# A helical minibinder against GreA

The binder covered a patch of strands, loops and helix on transcription elongation factor GreA from Corynebacterium otitidis. This surface mixed acidic side chains with aromatic and aliphatic ones and a few basic residues.

Target sequence: MADEPKQYITPETKEKLERELQELIDHRPVVAAEINERREEGDLKENAGYDAAREMQDQEEARIKQISEILANSTTERTAVAEGVAHVGSVVHVYYNDDKDDKETFLIGTRAAASDNKDLETYSEQSLLGAAIIGASEGETREYSAPNGRTIRVTIESAAPYDSAKAATPRGA

Starting binder sequence: GAEEYVEEFREYADMFSDDPETRRLAQRYIDALRRARPGDLRRIFRELMRRLRKAVIDLEEAARQ

Computed backbone of the complex, before any changes:
């Protein structure tokens, strides 16, 4: 694995991942105790319970590893980009196929785990859509072709760096 | 009406025809479009197409792992 640049992650997504990581770490002894209890049940058909507890442990350890790698390979700092240009770390408002009612708002950046903010979609700059719009200015239309030859048009209505001041915003109140 | 939108979902899913998850999802959305009231059809199509786009991007990211 080459030395790859860190991917952008919002501060609020980073905080969610850090909380989940800590909760999983704190849960380790609970899972270990359950495994041990099931093992001590001996010759009962509780082998299925032991297997389920081991499977839960495996799943949680895999998630811990995944979160740790995301956090190690991500940054909350953005490359300095001009206002009005779509780049990694930008929030863009776009519309598709010249239809201003077919619109979307998303962050260009890495996707976090299942606990991502459902109010702001995130698409990678390596996706077909994301790659097509990197470097585009407000008002610009970009096109990309699916493998099937279909052309999709996307127009940038606005592009601005993600506002990190919203990183600590609580829900609702 | 609805059959024009059904064709659109099928063409999009066929772009990624090697993935049975995308085909299954597209079929569920096709079924939803066929049940939609005519007055809701365009709005529902835009929302379901957005969801299908997201699913395709998720697959692109998974393939890079």
């Amino acid at each position: 694995m080459a030395d790859e640049p860190k991917q952008y992650i919002t501060p609020e997504t980073k905080e969610k991942l850090e909380r989940e990581l800590q909760e999983l770490i704190d849960h380790r002894p609970v899972v270990a105790a359950e495994i041990n209890e099931r093992r001590e049940e001996g010759d009962l058909k509780e082998n299925a319970g032991y297997d389920a507890a081991r499977e839960m442990q495996d799943q949680e350890e895999a998630r811990i590893k995944q979160i740790s790698e995301i956090l190690a390979n991500s940054t909350t700092e953005r490359t300095a980009v001009a206002e009005g240009v779509a780049h990694v770390g930008s929030v863009v408002h776009v519309y598709y196929n010249d239809d201003k009612d077919d619109k979307e708002t998303f962050l260009i950046g890495t996707r976090a785990a299942a606990s991502d903010n459902k109010d702001l979609e995130t698409y990678s700059e390596q996706s077909l859509l994301g790659a097509a719009i990197i470097g585009a200015s407000e008002g610009e239309t970009r096109e990309y072709s699916a493998p099937n030859g279909r052309t999709i048009r996307v127009t940038i209505e606005s592009a601005a760096p993600y506002d990190s001041a919203k990183a600590a915003t609580p829900r609702g109140a | 009406g609805a059959e024009e939108y059904v064709e659109e979902f099928r063409e999009y899913a066929d772009m990624f025809s090697d993935d049975p998850e995308t085909r299954r999802l597209a079929q569920r959305y096709i079924d939803a479009l066929r049940r939609a009231r005519p007055g809701d059809l365009r709005r529902i199509f835009r929302e379901l197409m957005r969801r299908l786009r997201k699913a395709v991007i998720d697959l692109e990211e998974a393939a890079r792992q």

In the starting model, binder helix 3 made most of the contacts, running from the target's Asp101 past Glu104 and Tyr123 to Gln126, while helix 1 lay near the target's Asn148. All structures and outcomes described here were computed, and none was measured. Each mutant carried one substitution and was compared with the reference, the best design up to that point.

## The contact faces of helices 1 and 3

Changing binder methionine 15 to glutamate was predicted to weaken binding. The methionine had rested against the target's Ala146, Asn148 and Arg150, and the mutant could not be docked reliably. Glutamate might have paired with Arg150, but the cost of putting a charge into a partly nonpolar contact probably mattered more.

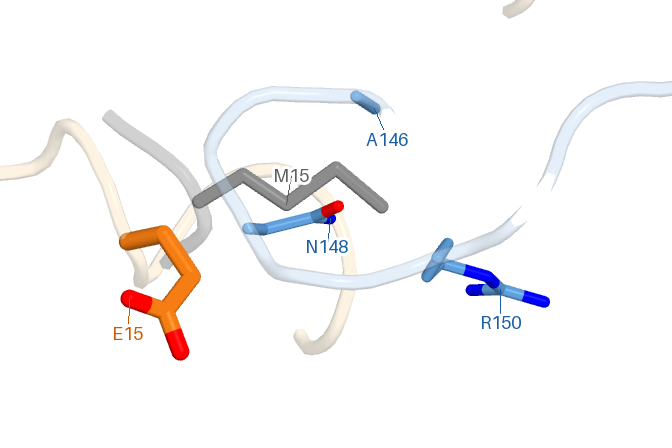
Methionine 15 to glutamate near Ala146, Asn148 and Arg150, with the old side chain gray, the new one orange and target residues blue. Throughout, dashed lines are the polar contacts of just the one model drawn; the description keeps to bonds found in a majority of the models.

Substituting binder isoleucine 57 to threonine was predicted to be neutral, so the starting design remained the reference. Threonine still lay against the target's Tyr123. Elsewhere, binder Lys54 and Glu61 gained hydrogen bonds to the target's Thr122 backbone and Ser124, while Glu60 lost its bond to the target's Leu128 backbone and other contacts lapsed. Gains and losses may have cancelled.

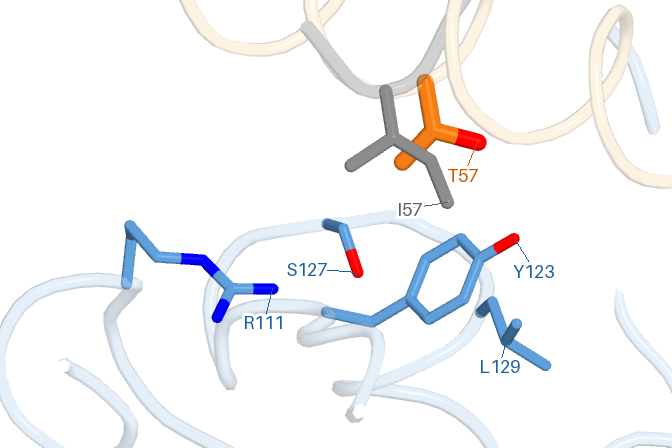
Isoleucine 57 to threonine among target Arg111, Tyr123, Ser127 and Leu129.

With binder arginine 42 to leucine, predicted affinity fell. The arginine had formed a salt bridge with the target's Asp101, in a loop rich in aspartates. The mutant's placement was uncertain, but leucine cannot pair with a carboxylate, which offered a likely explanation.

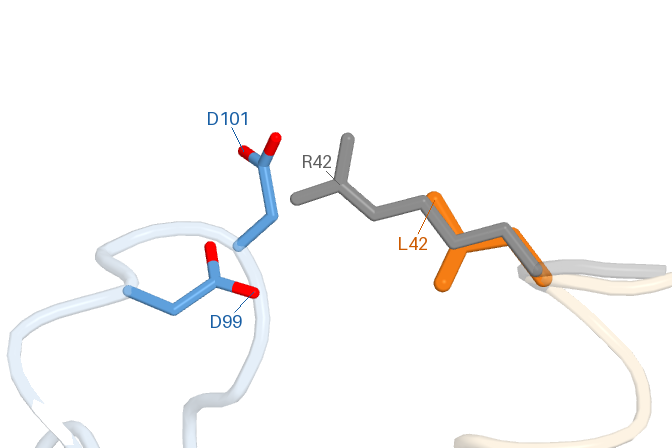
Arginine 42 to leucine, overlaid on the earlier pose, near target Asp99 and Asp101.

The substitution of binder lysine 54 to leucine was computed to be strongly unfavorable. Lysine had lain against the target's Glu121 and formed a salt bridge with it, although it also sat near the like-charged Arg111. No dependable binding mode emerged for leucine. The ion pair was apparently worth more than relief from that repulsion.

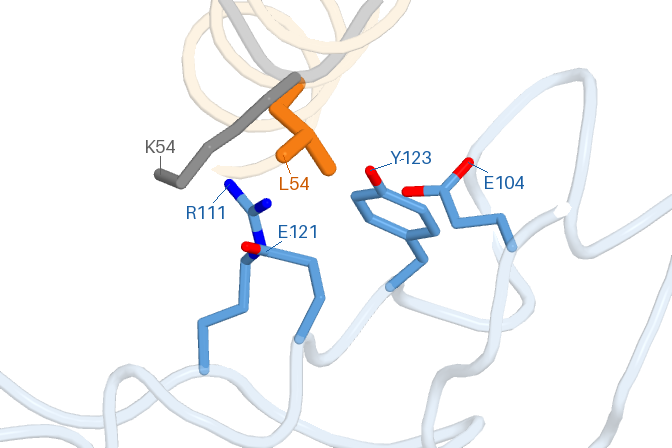
Lysine 54 to leucine, overlaid on the earlier pose, near target Glu104, Arg111, Glu121 and Tyr123.

Shortening binder isoleucine 57 to valine was expected to reduce affinity, and it left the docking in doubt. Valine offered one carbon fewer to the target's Tyr123, yet size alone could not be the reason, because the similarly sized threonine had been tolerated. The hydrogen bonds gained elsewhere in the threonine mutant may have made the difference.

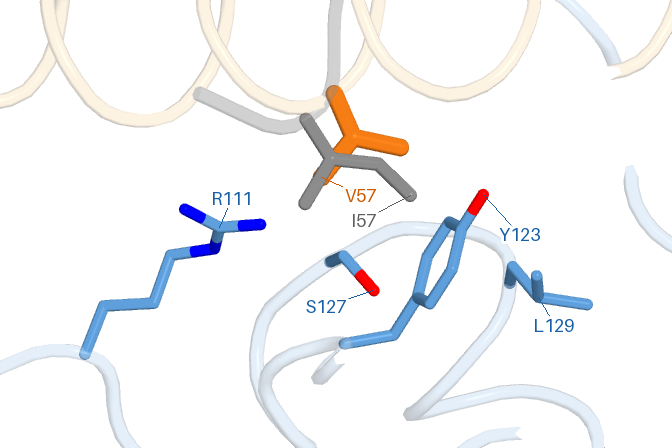
Isoleucine 57 to valine among target Arg111, Tyr123, Ser127 and Leu129.

Converting binder glutamate 11 to arginine left predicted affinity essentially unchanged. This helix 1 glutamate had only grazed the target's Arg150, and the replacement put a positive charge near it. The position was probably too peripheral for either charge to matter much.

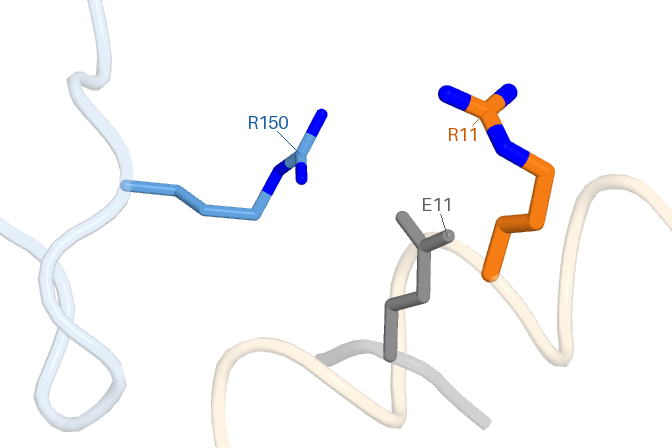
Glutamate 11 to arginine beside target Arg150.

## Along helix 3

Reducing binder arginine 64 to glycine was predicted to be deleterious. Near the end of helix 3, the arginine had leaned against the target's Gln126, whereas the mutant had no well-defined position. Glycine removes the side chain and also tends to loosen helices, so either effect could have contributed.

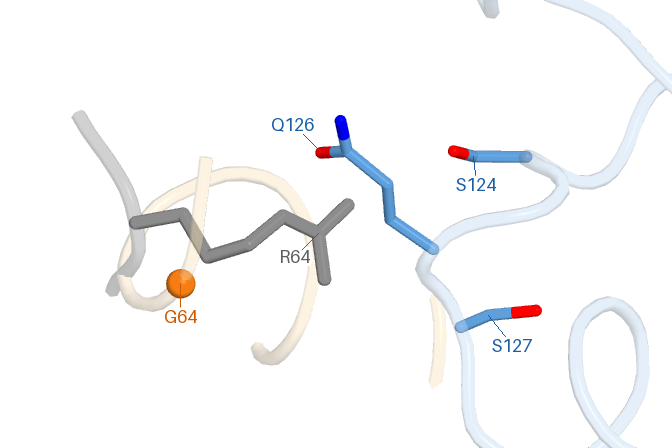
Arginine 64 to glycine near target Ser124, Gln126 and Ser127.

Enlarging binder isoleucine 57 to tryptophan was predicted to weaken binding greatly. No trustworthy arrangement replaced the isoleucine's contact with the target's Tyr123. The indole ring was probably too bulky for a site that had accommodated isoleucine and threonine, although the valine result showed that compactness was not sufficient.

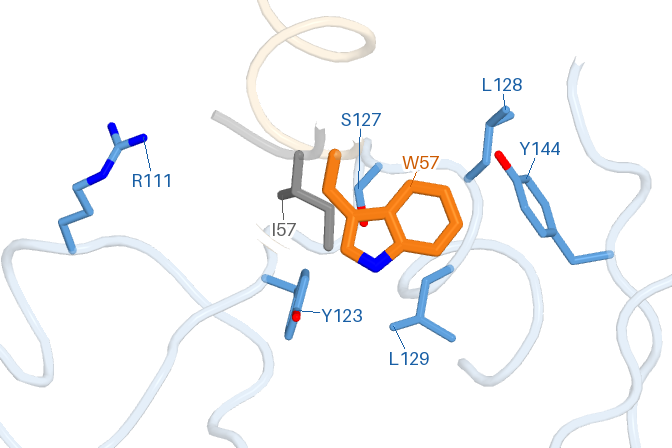
Isoleucine 57 to tryptophan among target Arg111, Tyr123, Ser127, Leu128, Leu129 and Tyr144.

Exchanging binder arginine 50 to glutamine was computed to be unfavorable. The arginine had lain along Glu104, on a target strand, and the mutant's orientation was unresolved. Glutamine is polar but shorter and uncharged, suggesting that reach or positive charge was useful over this acidic surface.

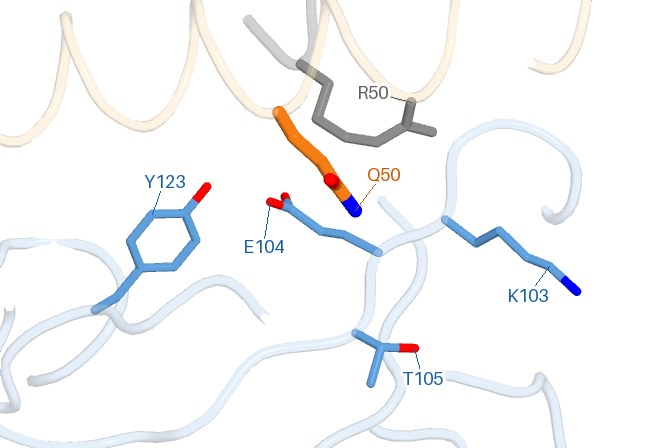
Arginine 50 to glutamine near target Lys103, Glu104, Thr105 and Tyr123.

For binder arginine 50 to tyrosine, predicted affinity fell steeply, again without a reliable model of the complex. Like glutamine, tyrosine removed the positive charge beside the target's Glu104. Its rigid ring may also have fitted poorly where a flexible chain had lain, which would account for the larger penalty.

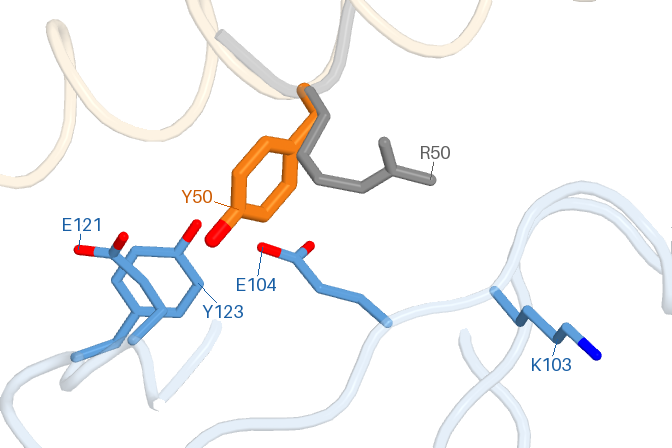
Arginine 50 to tyrosine, overlaid on the earlier pose, near target Lys103, Glu104, Glu121 and Tyr123.

The charge reversal of binder glutamate 61 to arginine was expected to reduce affinity sharply. Glutamate had been in contact with the target's Arg111, which also formed a salt bridge with binder Asp58. The mutant's pose was uncertain, but repulsion between the arginines was a plausible cause. None of the substitutions up to this point was retained.

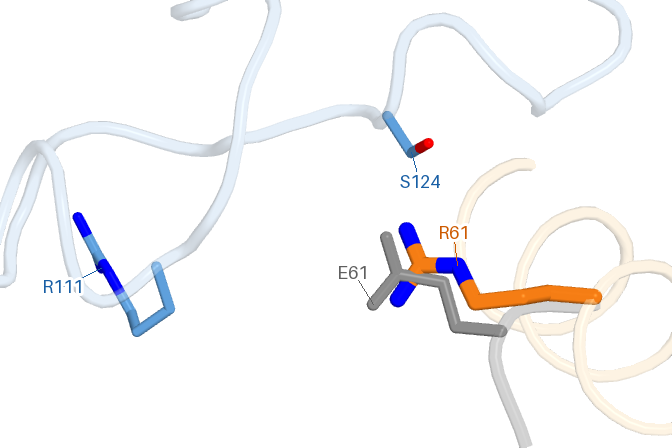
Glutamate 61 to arginine near target Arg111 and Ser124.

## The loops flanking the interface

The charge reversal of binder glutamate 8 to arginine was predicted to strengthen binding greatly, and this mutant became the reference. The helix 1 glutamate had made no persistent contact, whereas arginine formed salt bridges with the target's Asp99 and Asp101. Binder Phe45 settled against the target's Asp101 and Asp102, and Met49 against Asp102, although Arg46 lost its packing against Asp101. Replacing a negative charge with a positive one beside this acidic loop probably drove the gain.

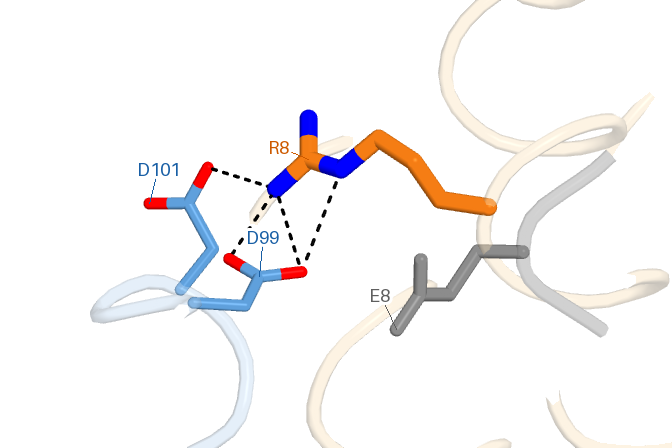
Glutamate 8 to arginine near target Asp99 and Asp101, with the old binder overlaid on the new pose.

Altering binder aspartate 19 to serine was predicted to weaken binding, and Asp19 was kept. Neither side chain at this loop position touched the target consistently. The binder gained contacts with the target's Pro147 and Asn148, but Arg8 lost its salt bridges and Arg42 its packing against the target's Asp101. The effect seemed indirect, and the contacts did not reveal how it was transmitted.

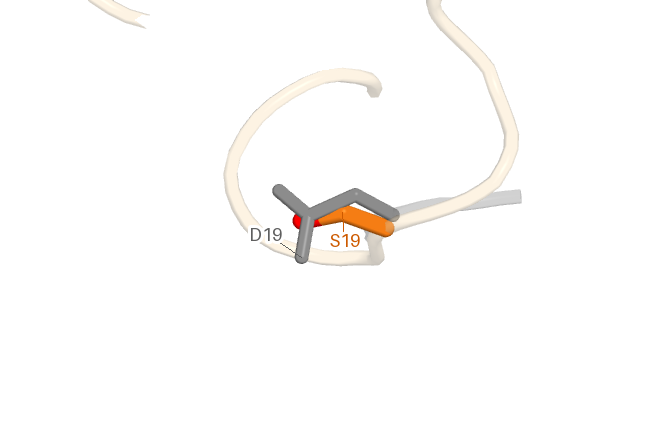
Aspartate 19 to serine, with no target residue close enough to be drawn.

Trimming binder glutamate 60 to aspartate was computed to be highly unfavorable, and the reference stood. Glutamate had touched the target's Ser127 and Leu128 and hydrogen-bonded to the Leu128 backbone, while aspartate kept only the packing against Leu128. A new salt bridge from binder Arg50 to the target's Glu121 and a contact from Val56 to the target's Pro147 did not compensate. Since the charge was conserved, reach probably mattered, although the threonine 57 mutant had lost the same hydrogen bond without a net penalty.

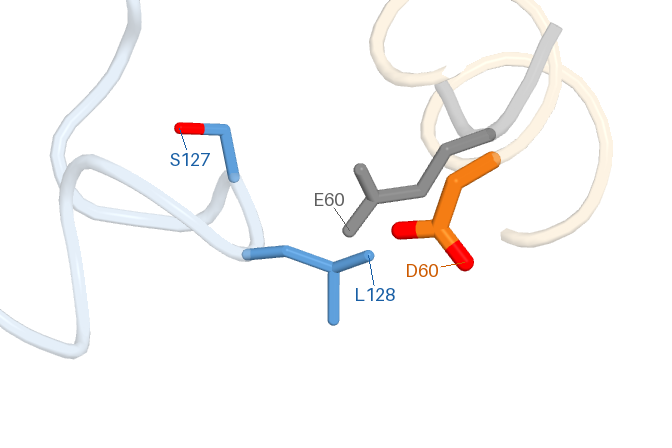
Glutamate 60 to aspartate beside target Ser127 and Leu128.

## Helix 1 and the adjoining loop

Changing binder phenylalanine 16 to leucine was expected to enhance affinity, and the substitution joined Arg8 in a new reference. Phenylalanine had touched the target's Ala146, Pro147 and Ile152, whereas leucine met only Ile152. Binder Met15 also left the target's Ala146 and Arg150, but Tyr12 came to rest against the target's Asn97 and Asp99, hydrogen-bonding to the latter. The smaller side chain may have let helix 1 sit more favorably against the acidic loop.

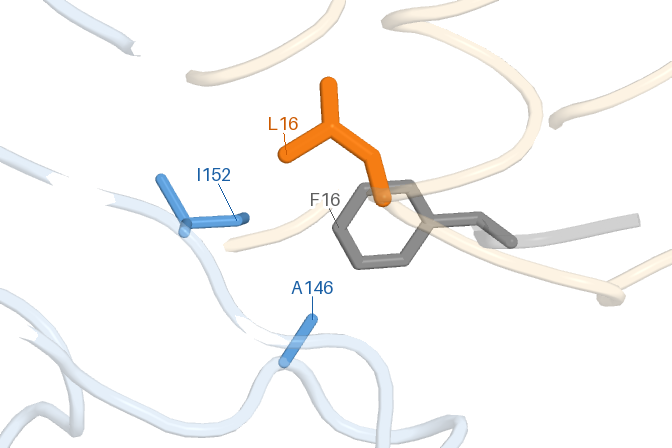
Phenylalanine 16 to leucine near target Ala146 and Ile152, with the old binder overlaid on the new pose.

Swapping binder tyrosine 12 to histidine was computed to make little difference, so tyrosine stayed. Histidine preserved the hydrogen bond to the target's Asp99 and packed against Asp102 instead of Asn97 and Asp99. Binder Arg8 gained packing against the target's Asp101, while Leu16 lost the target's Ile152 and Arg46 approached the like-charged target Lys103. Either hydrogen-bonding ring appeared adequate.

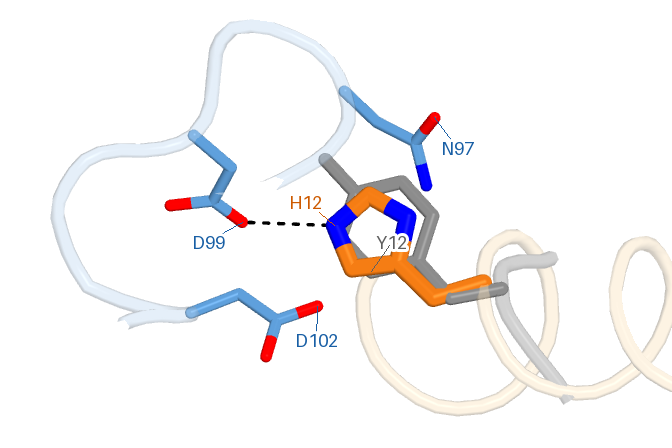
Tyrosine 12 to histidine near target Asn97, Asp99 and Asp102.

Replacing binder aspartate 18 to glutamine was predicted to be strongly deleterious, and it was discarded. This loop aspartate had nestled against the target's Asn148 and hydrogen-bonded to it, but glutamine only brushed that residue. Renewed contact between binder Met15 and the target's Arg150 did not offset the loss. The short carboxylate probably suited the geometry better than a longer, neutral amide.

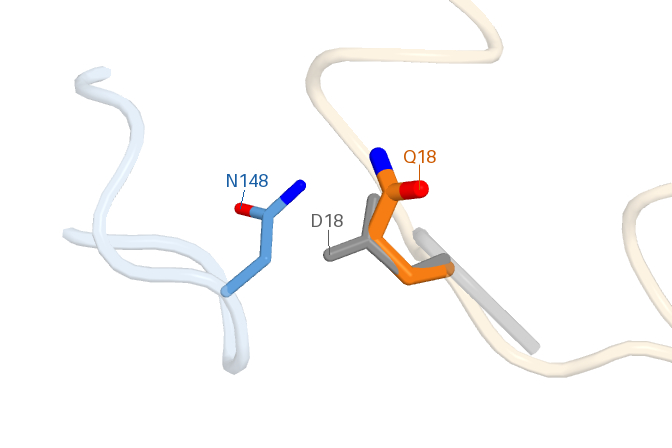
Aspartate 18 to glutamine beside target Asn148.

Predicted affinity held steady with binder aspartate 14 to serine, which was not adopted. Both residues made a backbone hydrogen bond with the target's Asn148, and binder Met15 regained contact with the target's Arg150. A bond made through the main chain would plausibly survive such a change of side chain.

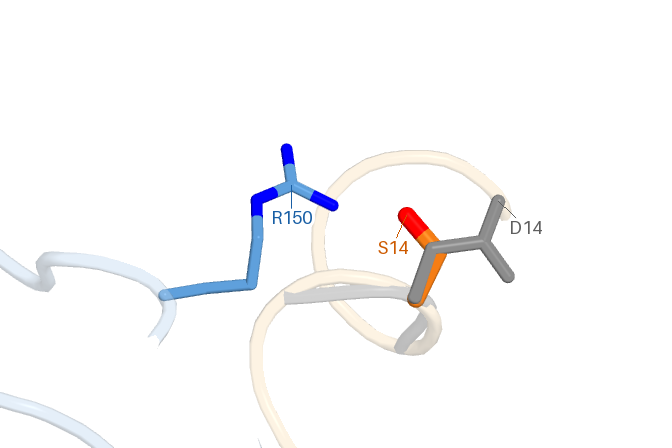
Aspartate 14 to serine near target Arg150.

The substitution of binder serine 17 to aspartate was predicted to be neutral and was not carried forward. Serine had skimmed the target's Asn148, and aspartate made similarly faint contact with Pro147 and Asn148. Unlike its neighbor at position 18, this loop residue seemed to contribute little.

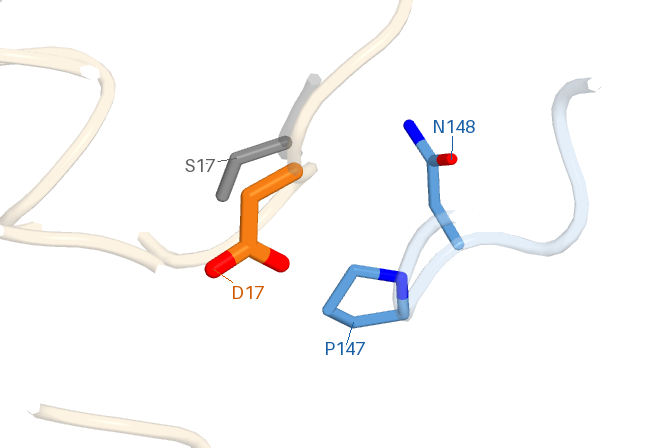
Serine 17 to aspartate near target Pro147 and Asn148.

## The assembled interface

The best design combined glutamate 8 to arginine with phenylalanine 16 to leucine. Its interface was modelled with confidence, and it was predicted to bind far more strongly than the starting design.

Final binder sequence: GAEEYVERFREYADMLSDDPETRRLAQRYIDALRRARPGDLRRIFRELMRRLRKAVIDLEEAARQ

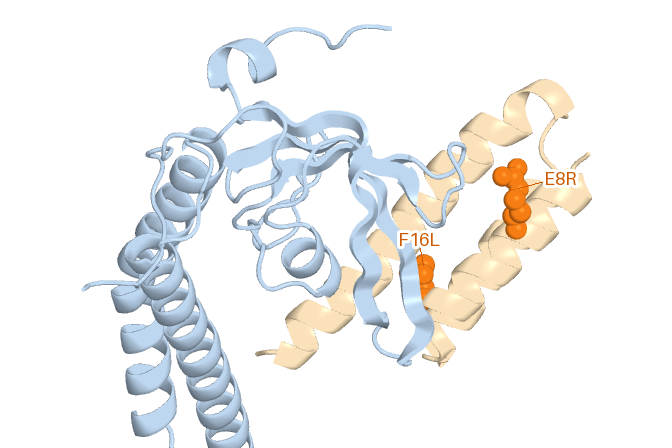
The whole final complex, with the target pale blue, the binder pale orange and side chains that differ from the start as orange spheres.

The predictions favored a binder whose charges followed the target's surface. The acidic region from Asp99 to Glu104, together with Glu121, suited long basic side chains at binder positions 8, 42, 50 and 54. The target's Arg111 instead suited an acid at position 61. Arg46, Arg53 and Asp58 fitted this pattern, though they were never varied.

Elsewhere, the models favored close fit: glutamate at binder position 60 reaching the target's Leu128 backbone, aspartate at 18 against Asn148, and arginine at 64 against Gln126. Nonpolar Met15 and Leu16 lay against the target's Ile152, isoleucine or threonine at 57 suited Tyr123, and tyrosine or histidine at 12 bonded to Asp99. Binder positions 11, 14 and 17 tolerated the substitutions tried.

The predictions argued against removing the binder's complementary charges, facing the target's Arg111 with arginine at 61, introducing glutamate at 15, placing tryptophan or valine at 57, or shortening Glu60. They also favored keeping Asp19, even though it made no lasting contact with the target.